# Mutating a minibinder against an IS200/IS605 transposase

A phenylalanine stands out from a strand of this bacterial IS200/IS605 family transposase, and side chains from the first two helices of a 93-residue minibinder gather around it. Nearby, the target offers a row of histidines and loops carrying positive charge.

Target sequence: MATASRPRLVRGWHCVYDMHYHLVFTVKYRRALLDPQVVAELTRISREIQERYEFQIETLGADSDHVHLLCAAHPKVAAGQIARIYKSLSARELFKALPSLRKQLWGGAFWTSSYFAATVGQFGGYESVRRYVEEQGHRPEDWNLWLEFPPPTDE

Starting binder: MTEEDQNSLLNMYLFLSAEAGGNRELRRAVKALHRMIVGFIDDDADDEEIIEEIEEVIKQVRKVLKSKDVSPKVKKVLRELLELLKKLLAENQ

Backbone model:
């Protein structure tokens, strides 16, 4: 009965994003392309993506050749949907913003075809993940940069 | 590898990473596990590379399990990780 007419309002105002996902994506061929300029563009693109879709990117962790996302989403949104949307749009927008990347990735793909995904909370909950992220500067990890995003505004 | 296996691996990685602190052996095991995870999503990694990475994690985890410096909760997670790694190793041979 209430099918295609369901409004977008359901996603935002009275729904708590209850699912938290940790996603890992790797740059095609493991190329070390995530320099500060590319990461700055990826950050801007990531903010725009979460404004358009029913998931929030809470944290982006970047190294030279891969990223980790910590995302929040409505329980109806699967991690694979987030991965597909994010990889497709971020690759397209990165190539638009930085056309020189096409010369280094002439196959047309920015990311590898696969990804890793987990629902956060099985062994330590969300707070353990938050602590891990907050302590990055004090650990011998491979991470170069962790960014926290504010939630989208309702205005 | 199933979505359930991916979920388990990444959550074990996060938990063990948060618990590692100053424990050098545990940090080495966590680093090996991270390399394996990234290797699984590399389009160009071949089966031999994946097998070697799985075996390296198993080796490092066994070293940590012999240590007295590790809590029972961490040991329990490491034993669960070992069982999953053995399964993955069998699936890639």
């Amino acid at each position: 009965m209430a099918t295609a007419s369901r409004p977008r309002l359901v996603r935002g105002w009275h729904c708590v994003y209850d699912m938290h996902y940790h996603l890992v994506f790797t740059v095609k061929y493991r190329r070390a392309l995530l320099d500060p300029q590319v990461v700055a563009e990826l950050t801007r693109i990531s903010r725009e993506i979460q404004e358009r879709y029913e998931f929030q990117i809470e944290t982006l962790g970047a190294d030279s050749d891969h990223v980790h996302l910590l995302c929040a989403a409505h329980p109806k949104v699967a991690a694979g949907q987030i991965a597909r949307i994010y990889k497709s749009l971020s690759a397209r927008e990165l190539f638009k913003a930085l056309p020189s990347l096409r010369k280094q990735l002439w196959g047309g793909a920015f990311w590898t075809s696969s990804y890793f995904a987990a629902t956060v909370g099985q062994f330590g909950g969300y707070e353990s993940v938050r602590r891990y992220v907050e302590e990055q500067g004090h650990r011998p990890e491979d991470w170069n940069l962790w960014l926290e995003f504010p939630p989208p505004t309702d205005e | 590898m199933t979505e359930e296996d991916q979920n388990s691996l990444l959550n074990m990685y996060l938990f063990l990473s948060a618990e590692a602190g100053g424990n050098r052996e545990l940090r080495r095991a966590v680093k090996a596990l991270h390399r394996m995870i990234v290797g699984f999503i590399d389009d160009d990694a071949d089966d031999e590379e994946i097998i070697e990475e799985i075996e390296e994690v198993i080796k490092q985890v066994r070293k940590v399990l012999k240590s007295k410096d590790v809590s029972p909760k961490v040991k329990k997670v490491l034993r669960e990780l070992l069982e999953l790694l053995k399964k993955l190793l069998a699936e890639n041979q």

That phenylalanine is the target's F116, and the histidines are H22, H66 and H68. Each variant below mutates one binder residue and is compared with the parent sequence, meaning the best design up to that point. All structures and binding effects here are calculated, not measured.

## Q6N

Q6N is predicted to bind more weakly. The binder's Q6, in helix 1, lies against target F116. Asparagine keeps the amide but is one carbon shorter, so it may not reach the ring. The variant has no reliable modelled pose in which to check this.

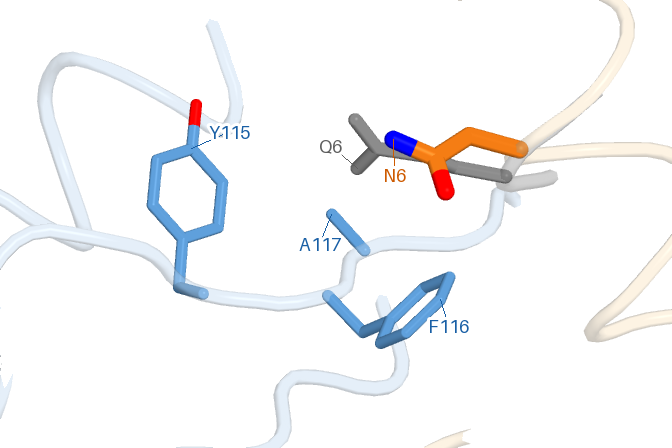
Q6N beside target Y115, F116 and A117, with the old side chain in gray, the new one in orange and target residues in blue. Here and below, any dashes link polar atoms that lie close in one sampled model; some don't hold up in repeat predictions, and the text doesn't count them.

## I41V

The prediction for I41V is weaker binding. Binder I41, at the end of helix 2, nestles among target V24, F25, T26, S114, Y115 and F116, while its backbone hydrogen-bonds to T112. The valine variant cannot be placed with confidence, but losing a carbon plausibly leaves this pocket underfilled.

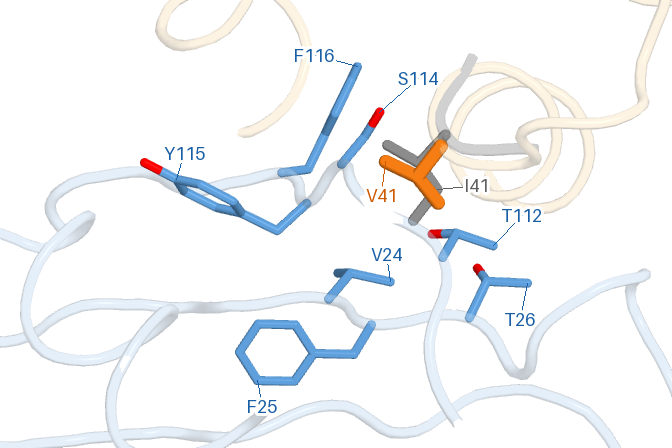
I41V among target V24, F25, T26, T112, S114, Y115 and F116.

## K31R

K31R leaves predicted binding about the same. In helix 2, the lysine only grazes target D142, whereas arginine forms a salt bridge with it. Charge pairs exposed to water often contribute little, which may be the case here. The parent sequence keeps K31.

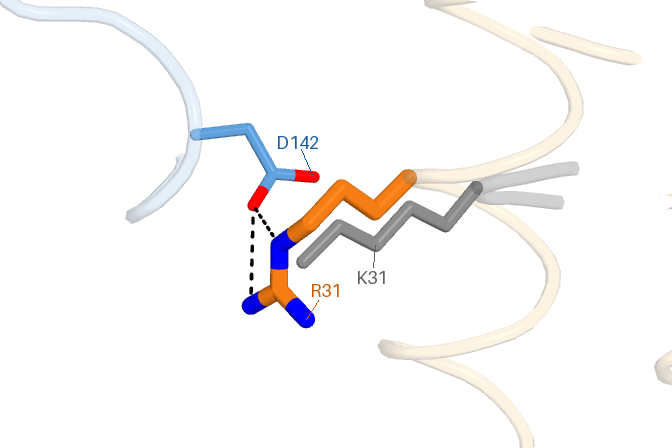
K31R near target D142.

## Q6K

With Q6K, predicted binding is essentially unchanged. Lysine rests on target F116 as glutamine does, and elsewhere binder R27 comes near the like-charged target R139. Together with Q6N, this suggests that position 6 needs length more than it needs an amide. Q6 stays.

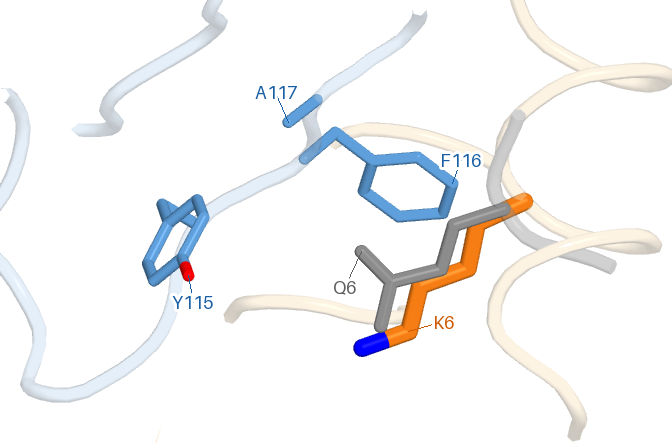
Q6K beside target Y115, F116 and A117.

## L14K

L14K is expected to bind more weakly. The leucine, in helix 1, sits against target H22 and Y132. No dependable pose emerges for the lysine variant, though a likely problem is the cost of burying a charge where a hydrophobic side chain fits.

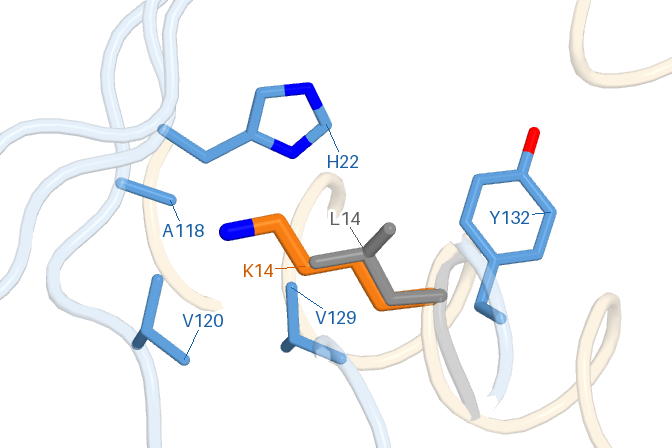
L14K overlaid on the parent's pose, with target H22, A118, V120, V129 and Y132.

## L85A

L85A is predicted to bind more tightly. Position 85 is in helix 4, and neither leucine nor alanine makes lasting contact with the target. The new contact appears elsewhere, between binder Y13 and target H22. A smaller side chain may let the helices settle differently, but the contacts do not establish a cause. L85A joins the parent sequence.

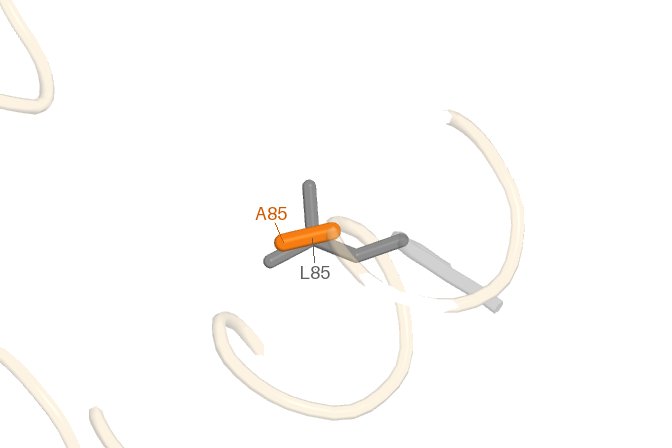
L85A, with no target residue close enough to draw.

## S17K

S17K makes little difference to predicted binding. Lysine preserves this helix 1 position's contact with target Y132 and adds a salt bridge to D142. Binder D43 also gains packing against target S113, while binder Y13 loses it against H22. These changes may offset one another, and the mutation is not kept.

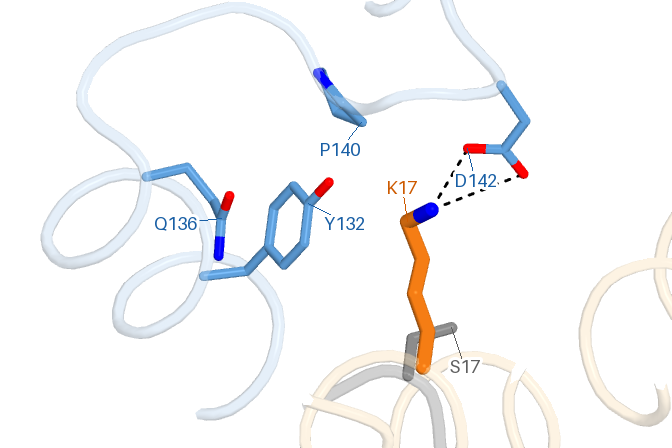
S17K with target Y132, Q136, P140 and D142.

## A20L

A20L is predicted to bind far more weakly. The alanine, in helix 1, has no persistent target contact, and the leucine variant yields no trustworthy pose, so contacts cannot explain the drop. One possibility is that the larger side chain crowds the binder's own fold or its approach to the target.

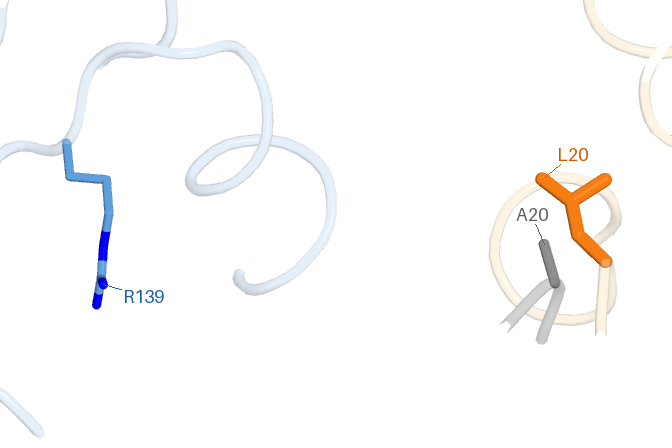
A20L near target R139.

## H34D

For H34D, the prediction is much tighter binding. In the parent sequence, this helix 2 histidine hydrogen-bonds to target H66 and H68 and leans on H66. Aspartate does all of that too, despite bringing its negative charge close to target D63.

The packing changes elsewhere. Binder L14 now meets target L70 and binder I37 meets target V24, while binder L9 leaves F116. A carboxylate is a good hydrogen-bond partner for histidines, and this short one may draw the helices into a closer fit. The parent sequence now carries H34D/L85A.

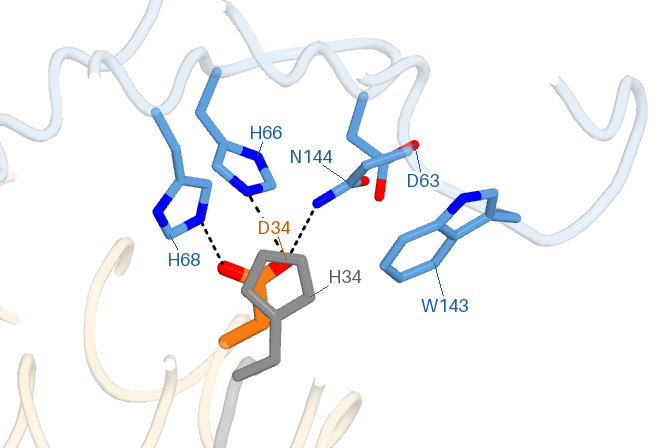
H34D with target D63, H66, H68, W143 and N144.

## S17K in the new background

Added to H34D/L85A, S17K is predicted to bind about as tightly as the parent sequence. Serine now only brushes target Y132. Lysine packs against the ring, this time without a salt bridge to D142, but the extra contact brings no clear benefit. S17 remains.

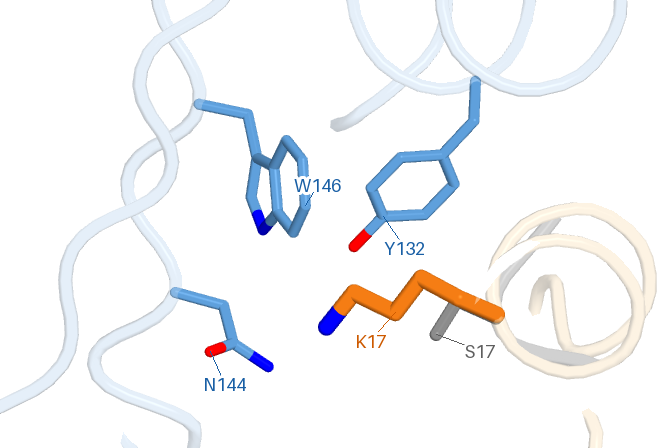
S17K with target Y132, N144 and W146.

## F15E

F15E has little effect on predicted binding. The phenylalanine in helix 1 lies on target F123, whereas glutamate merely skims G124, G125 and S128. Binder M12 also loses F123, and binder N11 loses its packing and hydrogen bond with target Q122. That so much can go suggests this loop is a secondary part of the site. F15 is retained.

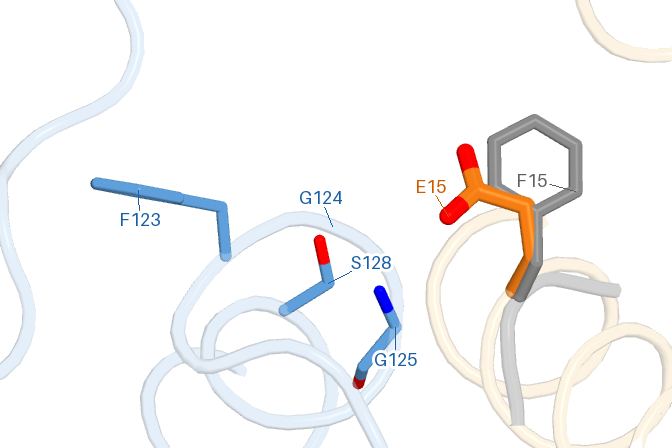
F15E beside target F123, G124, G125 and S128.

## I41Y

Predicted binding is far weaker with I41Y. Tyrosine still touches target F116, but loses isoleucine's packing with V24, F25, T26, S114 and Y115, and the backbone hydrogen bond moves from T112 to S114. The ring appears too large for the pocket. Since valine also falls short, the pocket seems selective for both size and shape.

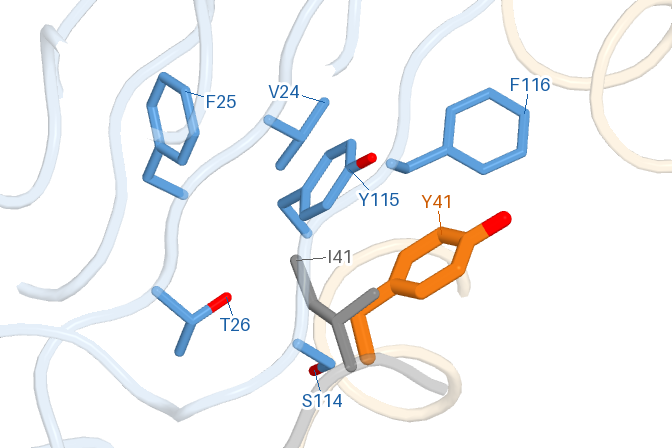
I41Y among target V24, F25, T26, S114, Y115 and F116.

## D34E

D34E is predicted to bind much more weakly. Glutamate has the same partners as aspartate, hydrogen-bonding to target H66 and H68 and sitting near D63. However, the L14–L70 and I37–V24 contacts between binder and target disappear, as does that of binder A18 with target S128, and binder L9 returns to F116.

This largely reverses the shift seen with H34D. Histidine and glutamate both reach farther than aspartate, so they may hold the binder slightly away from the target. Negative charge alone seems insufficient.

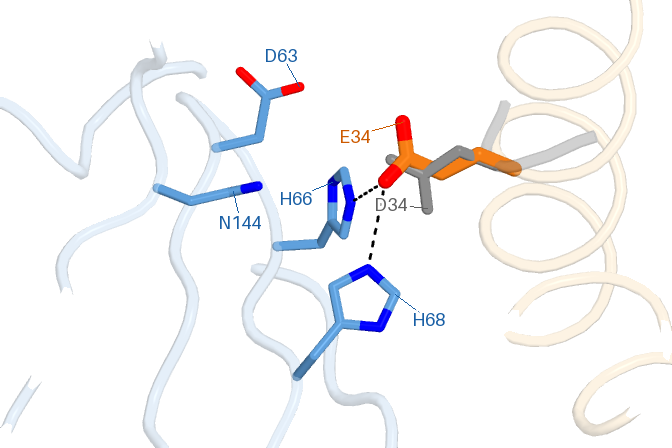
D34E with target D63, H66, H68 and N144.

## S17N

S17N is about neutral for predicted binding. Serine's faint contact with target Y132 goes, and asparagine finds no regular partner. With serine, lysine and asparagine performing alike, position 17 seems to contribute little, and the parent sequence is unchanged.

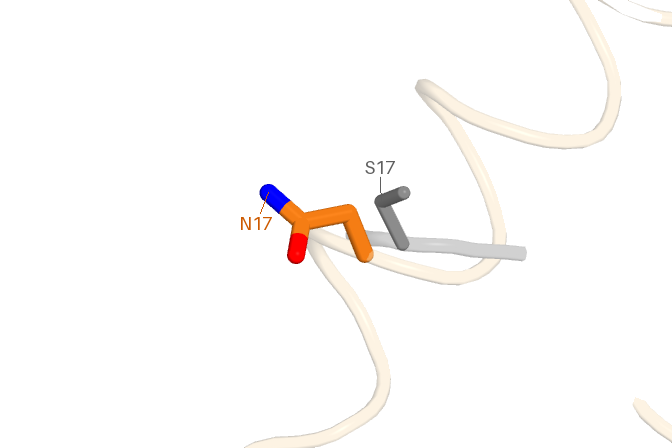
S17N, with no target residue close enough to draw.

## E80A

Computed binding holds steady with E80A. The glutamate in helix 4 only just reaches target F123, and alanine has no consistent contact. Binder A18 also loses touch with target S128. Both contacts appear marginal, and the mutation is not carried forward.

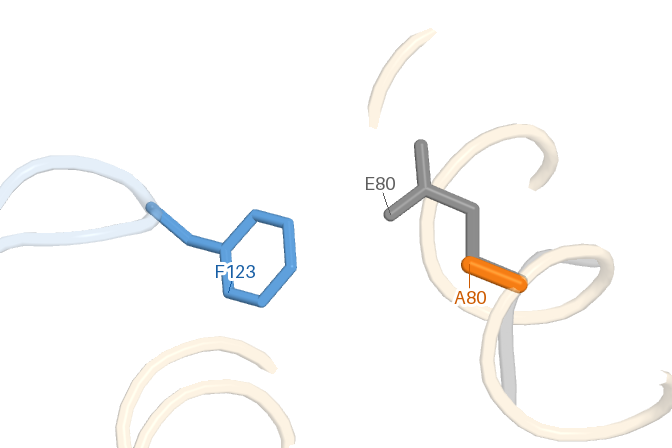
E80A near target F123.

## R35N

R35N is expected to bind much as the parent sequence does. The helix 2 arginine forms a salt bridge with target D65 but also sits near the positive R30. Asparagine gives up both interactions and just grazes R30. Losing an attraction and a repulsion together may roughly cancel out, and R35 stays.

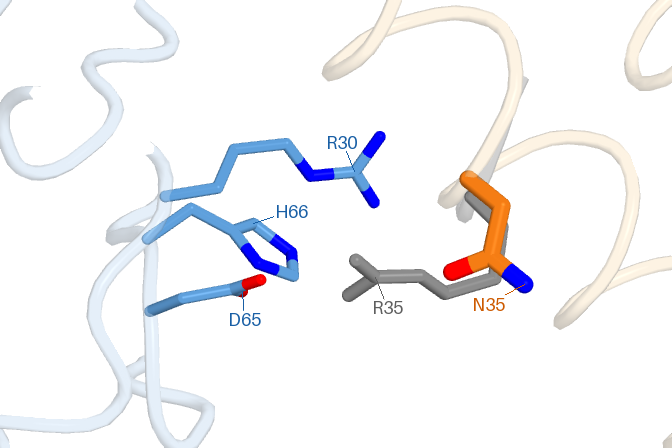
R35N with target R30, D65 and H66.

## D42W

D42W is predicted to bind more weakly. The aspartate, in the loop after helix 2, packs against target R30 and forms a salt bridge with it. Tryptophan lies against Y29 and R30, and binder L10 gains a backbone hydrogen bond with target H22, but the salt bridge is gone. Added surface apparently cannot replace the charge pair.

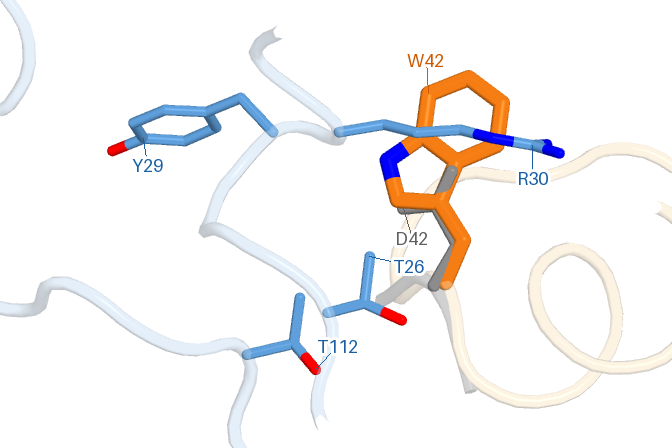
D42W with target T26, Y29, R30 and T112.

## D43E

D43E leaves the binding prediction nearly where it was. Either acid forms a salt bridge with target K28, packs on T112 and hydrogen-bonds to the side chain and backbone of S113. Binder I41 does lose its contact with target F25. Unlike position 34, this loop position seems to have room for an extra carbon. The parent sequence keeps D43.

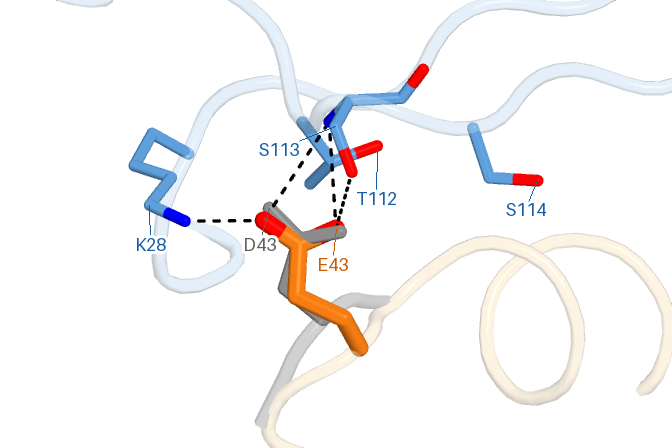
D43E with target K28, T112, S113 and S114.

## What this target wants from a binder

The best design is H34D/L85A, which is predicted to bind far more tightly than the starting binder and has a confidently modelled interface.

Final binder: MTEEDQNSLLNMYLFLSAEAGGNRELRRAVKALDRMIVGFIDDDADDEEIIEEIEEVIKQVRKVLKSKDVSPKVKKVLRELLELAKKLLAENQ

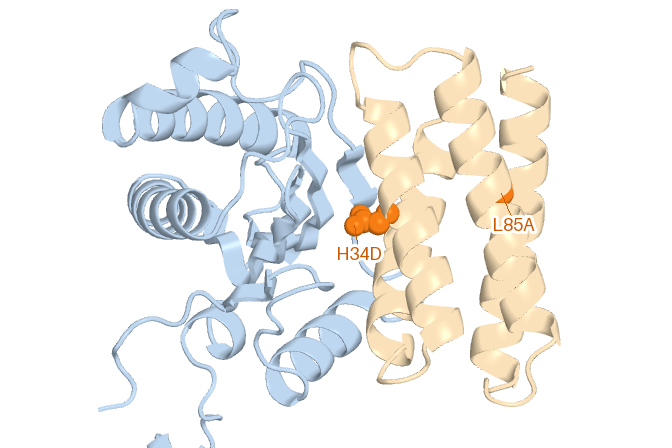
The final complex, with the target in pale blue, the binder in pale orange and the mutated side chains, D34 and A85, as orange spheres.

The predictions favor a closely fitted hydrophobic center. Binder position 41 does best with isoleucine in the pocket between target V24 and F116, and position 14 with leucine against target H22, L70, V120 and V129. Binder L10, I37 and F40 also surround F116 in the model, though they are untested. Position 6 appears to need a side chain long enough to reach that ring, such as glutamine or lysine.

Among the polar contacts, the predictions favor aspartate at binder position 34, facing target H66 and H68, and acids at 42 and 43, facing target R30 and K28. Away from the interface, they favor alanine over leucine at both 20 and 85.

The changes to avoid are a shorter side chain at 6, a positive charge at 14, a longer acid at 34, a smaller or aromatic residue at 41, and tryptophan in place of the acid at 42. Positions 15, 17, 31, 35 and 80 tolerate the mutations tried, but new salt bridges to target D142 bring no clear predicted gain.